# Editing a minibinder against Factor VIII intron 22 protein

The target was Factor VIII intron 22 protein from Vibrio, possibly a single domain of it.

Target sequence: MDSLHHQIFRNIDNYRLKAQDLKTEMYLCEAVLTKSNGCERALHAYNDACQKLVRRSQEVGDDYCAIRVLKKLHYALVNEMNNPDRGQAFRHKSYLLACDTLVEMCRLYRLYENEPRAQMCQEEFSRSITCNHPPKSH

Starting minibinder: MSKDEEALKKRIKSILSGYVNGFLTEEEAFEVAEEIAKEYGVELKDVIDDVIKGIYKDYNEDLREDI

Computed backbone of the complex, before any changes:
């Protein structure tokens, strides 16, 4: 007999434990990025750690976790995009990643029929570009 | 029918939460979940995927807030 109870509890345990591990890695990568003073590898590592948790959360239907992680990542990327102590290439990569997270956040809000929040995210991001040091192409 | 199904899923979700919080072993939670399904005349395999998804649904409704 296929073990239904093993499938159920493996599913629950795998997500719960994996999500905890991914959150730990996310916070570690965030600390490294903060100390790095503009290291592109640290930027990509932080983004990748957050995106792993987003993907795993969406796989089990935990969209609440996914949106919270995406928002945390998005705001960190916008801060780096607008950080005058960063080089132009680093700020441009932060901008491109912020654009990606914006698309993902809007998709989630629209899945839940929340167009006002999707539009608010887009308007907020647009203001962050026009009111701050926007990235410049090299 | 949807009232009965909603009550069934809520009861099974409560049992699985007991497992997650350490109040029940895996075996105990499964046995109780199967007994609950039997009380409602359904097989656990037919409802369990919806119950697991439902663990997160209450939190997901926050994404609809502000409408």
């Amino acid at each position: 007999m296929d073990s239904l109870h093993h499938q159920i509890f493996r599913n629950i345990d795998n997500y719960r434990l994996k999500a905890q591990d991914l959150k730990t890695e996310m916070y570690l990568c965030e600390a490294v990025l903060t100390k790095s003073n503009g290291c592109e590898r640290a930027l990509h590592a932080y983004n990748d750690a957050c995106q792993k948790l987003v993907r795993r959360s969406q796989e089990v239907g935990d969209d609440y976790c996914a949106i919270r992680v995406l928002k945390k990542l998005h705001y960190a990327l916008v801060n780096e995009m607008n950080n005058p102590d960063r080089g132009q290439a680093f700020r441009h990569k932060s901008y491109l990643l912020a654009c990606d997270t914006l698309v993902e956040m809007c998709r989630l809000y629209r899945l839940y029929e929340n167009e006002p929040r999707a539009q608010m995210c887009q308007e907020e991001f647009s203001r962050s570009i026009t009111c701050n040091h926007p990235p410049k192409s090299h | 029918m949807s009232k009965d199904e909603e009550a069934l899923k809520k009861r099974i979700k409560s049992i699985l939460s007991g497992y997650v919080n350490g109040f029940l072993t895996e075996e105990e939670a499964f046995e109780v979940a199967e007994e609950i399904a039997k009380e409602y005349g359904v097989e656990l395999k037919d409802v369990i995927d919806d119950v697991i998804k439902g663990i997160y649904k209450d939190y997901n409704e926050d994404l609809r807030e502000d409408i």

All structures and effects on binding were predicted by a computer model, not measured.

## Step 1: N60D/R64Q

In the binder's third helix, N60 hydrogen-bonded to the target's Y112 and the backbone of its G61, D63 and Y64, while R64 bonded to the Y112 backbone. Predicted affinity fell, and the starting design remained the current lead. No reliable pose emerged, perhaps because aspartate cannot donate hydrogen bonds as asparagine does.

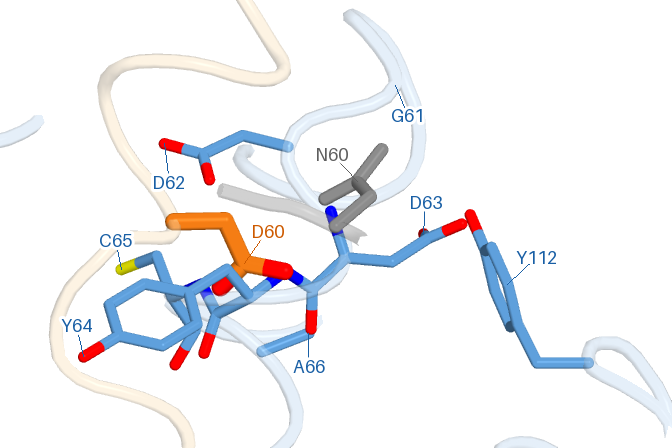
N60D near target G61, D63 and Y112, with the old side chain gray, the new one orange and target residues blue. Each close-up shows one of several predicted models, with close polar atoms joined by dashes; a bond that most other predictions lack is treated as absent in the text.

## Step 2: I48A/R64Y

The binder's I48, also in helix 3, touched target I8, and R64 lay against target Y112. Predicted affinity was essentially unchanged, so neither edit was kept. In a shifted pose, A48 still reached I8 and the new tyrosine met the target's Y64. Fresh bonds to target K23 and Y27 may have offset those that N60 lost.

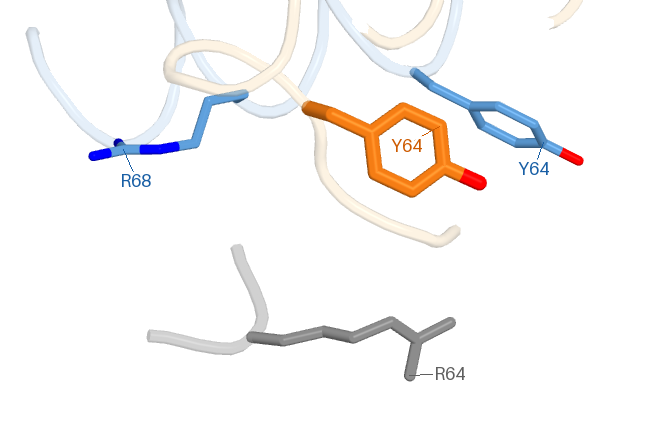
R64Y beside the target's Y64 and R68.

## Step 3: R64I/D66G

Binder R64 bonded to the target's Y112 backbone, and D66, in the binder's terminal loop, formed a salt bridge with target R117. The variant was expected to be a weaker binder and was dropped. Its placement was uncertain, but neither new residue has a side chain capable of those polar interactions.

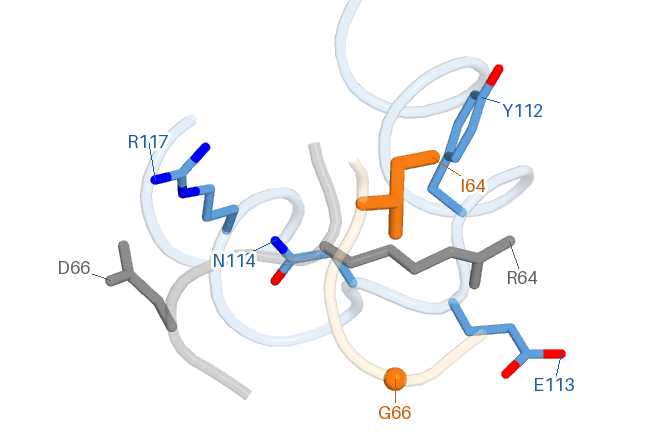
R64I/D66G near target Y112 and R117.

## Step 4: Y56I/L63T

In helix 3, Y56 rested against target Y15 and D62, and L63 against target D63, I67 and Y112. The predicted effect was negative, leaving the current lead in place. The model found no convincing complex, possibly because smaller, beta-branched residues cover less surface and suit helices less well.

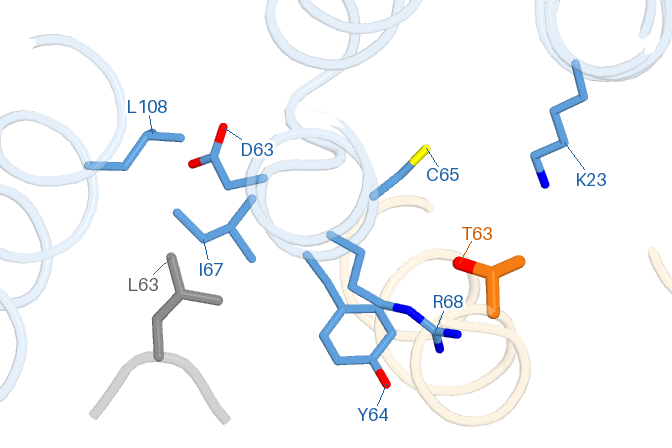
L63T near target D63 and I67.

## Step 5: A29F/N60F

A29, in the binder's second helix, sat against target F9, while N60 bonded to the backbone around target D63. Predicted affinity was lower, and both edits were discarded. With no dependable pose, crowding at F9 and the loss of N60's hydrogen bonds were both plausible causes.

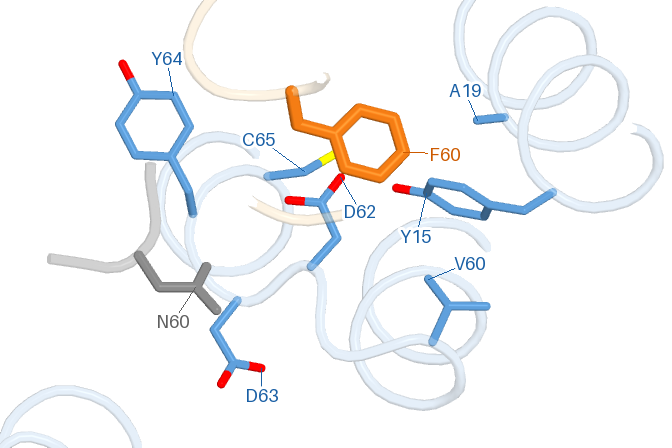
N60F near target D62, D63 and Y64.

## Step 6: Y19E/E26R/Y56A/R64K

The binder's Y19 (helix 1) and E26 (helix 2) both touched target F9 and hydrogen-bonded to target D13 and H5, respectively. Y56 contacted target Y15, and R64 target Y112. Predicted affinity fell, so the current lead stood. The variant could not be placed reliably, though an acid facing D13 might well have been repelled.

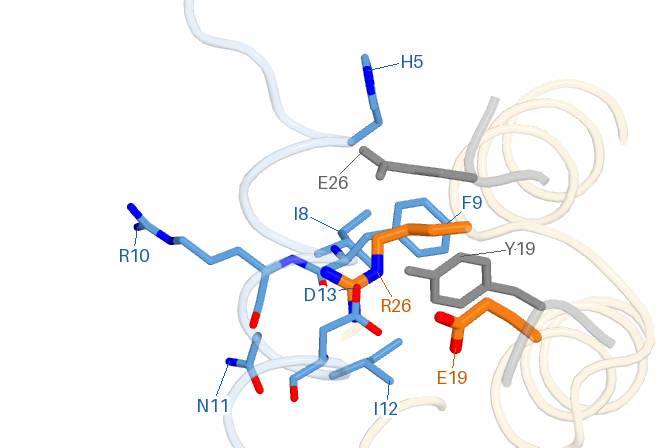
E26R/Y19E near target H5, F9 and D13.

## Step 7: E65Q

E65, in the binder's terminal loop, only grazed target N114. Replacing its acid with an amide was expected to give a weaker binder, and the edit was not kept. No trustworthy pose resulted, and so faint a contact did not explain the decline.

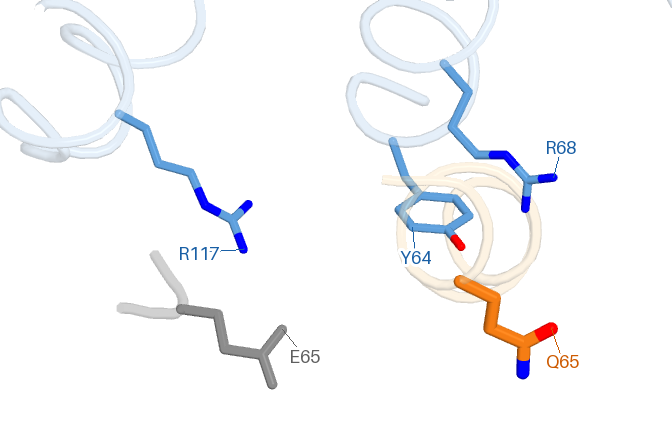
E65Q near target Y64, R68 and R117.

## Step 8: E26M

Binder E26 lay against target H5 and F9 and hydrogen-bonded to the histidine. With methionine there, predicted affinity was lower, and glutamate stayed. The binding mode was unresolved, but a similarly long side chain without the carboxylate probably could not maintain that bond.

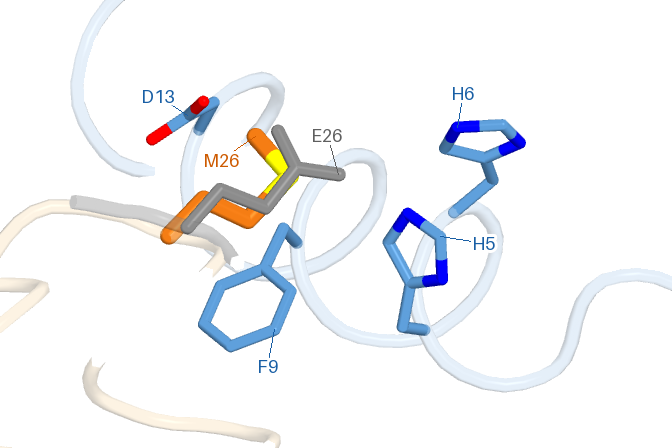
E26M near target H5 and F9.

## Step 9: Y19M/E26P/N60E/E65L

The binder's Y19, E26 and N60 hydrogen-bonded to target D13, H5 and Y112, respectively, while E65 brushed target N114. The predicted effect was negative, and nothing was carried forward. No credible complex formed; lost hydrogen bonds or a proline in helix 2 could have been responsible.

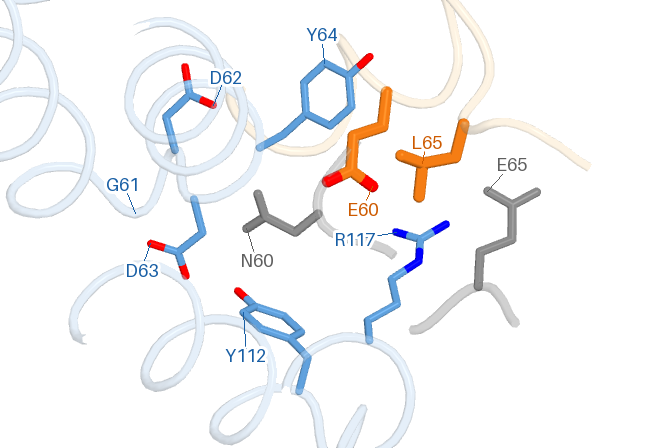
N60E/E65L near target D62, D63 and R117.

## Step 10: Y56K/L63N

Binder Y56 leaned on target Y15 and D62, and L63 offered a nonpolar surface to target I67 and Y112. Predicted affinity fell, and the variant was set aside. Its pose was uncertain, but lysine and asparagine were probably poor substitutes against these aromatic and aliphatic neighbors.

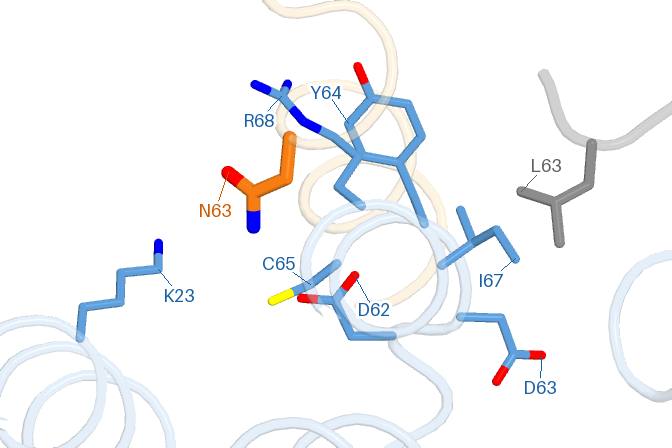
L63N near target D63 and I67.

## Step 11: E26Y

This edit put an aromatic ring in place of binder E26, the neighbor of target H5 and F9. The result was expected to be a weaker binder and was rejected. Although no firm pose supported an explanation, the result again suggested that H5 preferred a carboxylate partner.

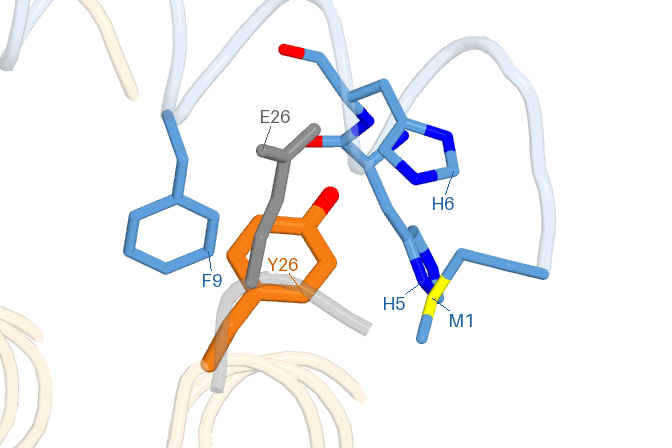
E26Y near target H5 and F9.

## Step 12: Y56H

Binder Y56 contacted target Y15 and D62. With histidine in its place, predicted affinity rose, making this variant the current lead. H56 hydrogen-bonded to target N11 and nestled against target Y15 and V60. The pose shifted, bringing binder Y59 onto target Y15 and R16 while N60 lost bonds to the target backbone. A compact polar ring probably suited this site by combining aromatic contact with a hydrogen bond.

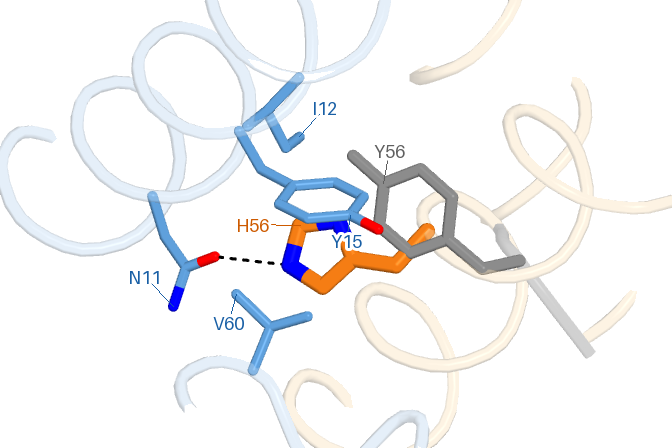
Y56H among target N11, I12, Y15 and V60.

## Step 13: K10R/E26D

K10, in binder helix 1, had no lasting target contact. E26 still bonded to target H5 but now lay near the like-charged target D13. Predicted affinity was higher, and both edits entered the current lead. D26 kept the H5 bond and F9 contact, R10 stayed off the interface, and binder I55 gained target I12 as L16 lost it. The shorter acid may have eased repulsion from D13, although it was not tested alone.

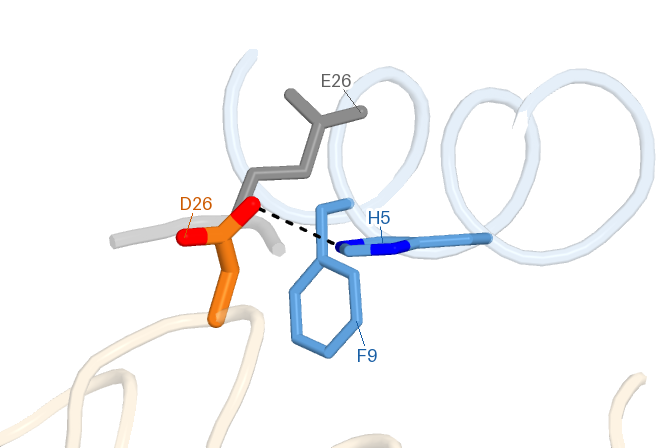
E26D beside target H5 and F9.

## Step 14: K57R/Y59I/D62V/R64Y

Along binder helix 3, K57 touched target D62, Y59 lay on target Y15 and R16, and the binder's own D62 paired with target K23. R64 formed a salt bridge with target D62. Predicted affinity rose sharply, and this became the current lead.

The pose shifted again. The binder's Y64 settled among target A19, K23, L53 and C65, hydrogen-bonding to the A19 backbone. I59 retained Y15 and R16, R57 met target V60, and V62 made no steady contact. Binder N60 gained bonds to target S57 and D62. The tyrosine's fit was a plausible contributor, but R64Y had brought no net gain in step 2, so any benefit probably depended on the surrounding edits.

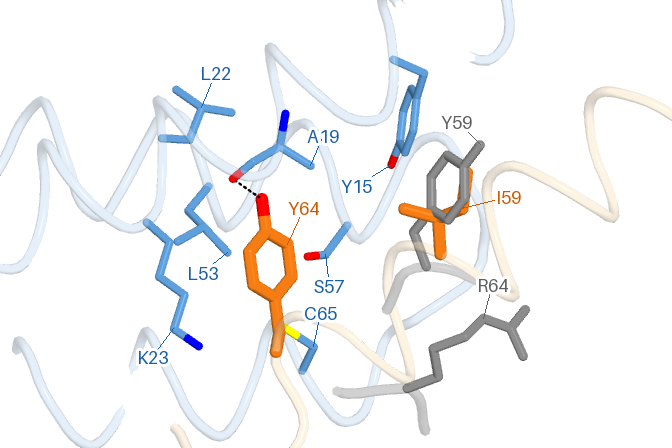
R64Y/Y59I near target Y15, A19, K23, L53 and C65.

## Step 15: F30Y/H56A/R57K/Y64K

F30, in binder helix 2, covered target L4, H5, I8 and F9. H56 bonded to target N11, R57 touched target V60, and binder Y64 occupied the site by target A19 and L53. Predicted affinity was far lower, so the current lead was retained. Y30 preserved the ring's contacts, but A56 lost the N11 bond and K57 only skimmed V60. K64 gave up A19, K23 and L53, and its new salt bridge to target D62 apparently could not offset the combined losses.

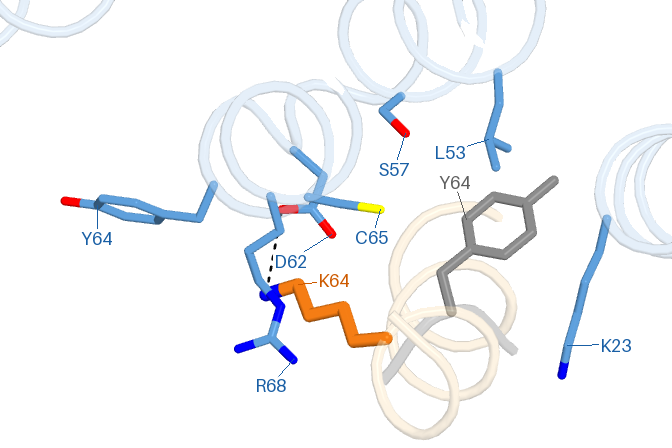
Y64K near target K23, L53, D62 and C65.

## Step 16: L16M/V20Y/F30L/D66W

The binder's L16 and F30 both touched target F9, the V20 backbone bonded to target R16, and D66 now paired with target K23. The predicted effect was strongly negative, and the edits were abandoned. No reliable pose was found; losing the ring at 30 or the salt bridge at 66 may have contributed.

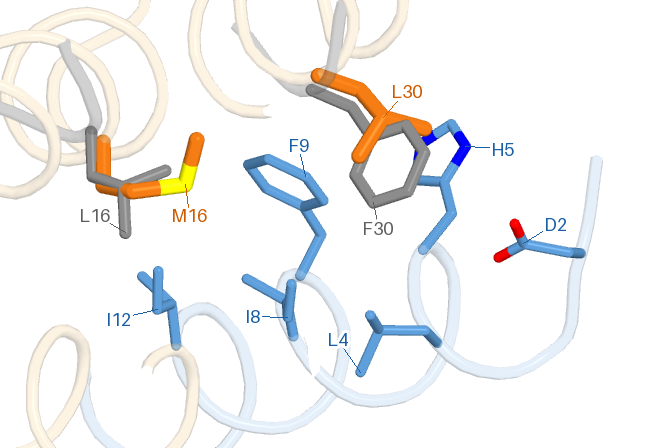
F30L/L16M near target L4, H5, I8 and F9.

## Step 17: F30L/E34Q

Binder F30 spanned target L4, H5, I8 and F9, whereas E34, in the same helix, had no persistent contact. This variant was expected to be a much weaker binder and was not adopted. In an altered pose, L30 reached only H5 and F9, Q34 grazed L4, and N60 lost its bond to target S57. Leucine seemed too small for the patch, though E34Q could have shared the blame.

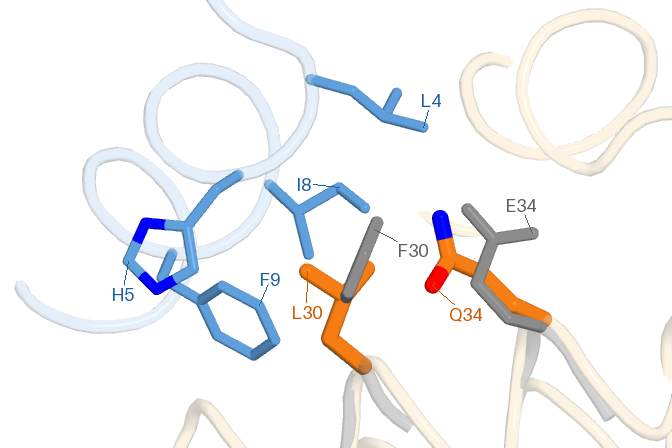
F30L/E34Q near target L4, H5, I8 and F9.

## Step 18: K9G

K9, in binder helix 1, made no consistent contact with the target. Predicted affinity fell steeply, and lysine was kept. The model gave no dependable pose, and the contacts offered no explanation, but glycine may have destabilized the helix.

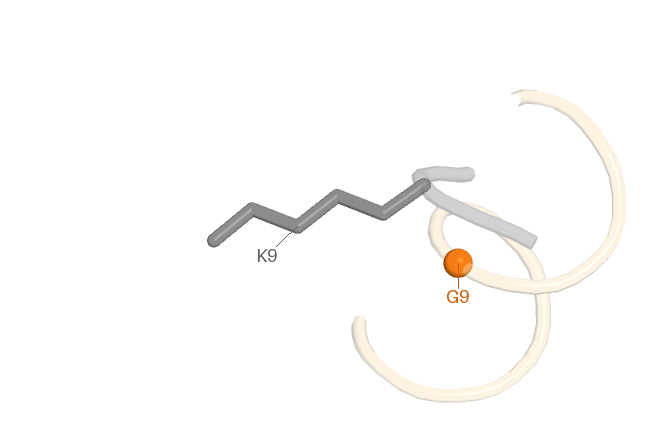
K9G, with no target residue close enough to be drawn.

## The final design

The best design came from step 14 and carried K10R/E26D/Y56H/K57R/Y59I/D62V/R64Y. Its interface was modelled with confidence, and its predicted affinity was far higher than that of the starting design.

Final sequence: MSKDEEALKRRIKSILSGYVNGFLTDEEAFEVAEEIAKEYGVELKDVIDDVIKGIHRDINEVLYEDI

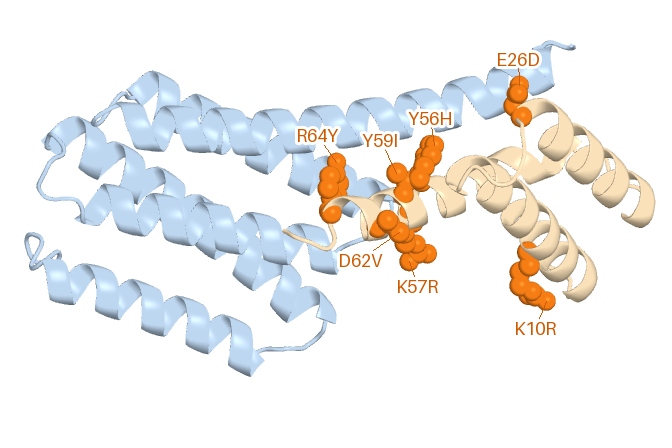
The final complex, with the target pale blue, the binder pale orange and the changed side chains as orange spheres.

## What this target wants

Against the target's L4, I8, F9 and I12, the predictions favored a nonpolar binder surface: an aromatic ring at 30, supported by L16, A29, L44, I48, I52 and I55. At its edge, they favored a short acid at 26 for target H5 and a tyrosine at 19 for target D13.

Farther along, the preferred binder offered histidine at 56 to target N11 and Y15, a hydrophobic residue at 59 to Y15 and R16, and asparagine at 60 to S57 and D62. Leucine at 63 and tyrosine at 64 flanked target A19, the ring also reaching L53 and C65, while an acid at 66 paired with target K23. Only histidine at 56 was shown to help on its own.

The predictions argued against removing the acid at 26, neutralizing binder E65 in the starting design, or putting glycine at 9 in helix 1. Less directly, since other edits came with them, they also disfavored shrinking F30, replacing N60, making L63 polar and exchanging the binder's Y64 for lysine.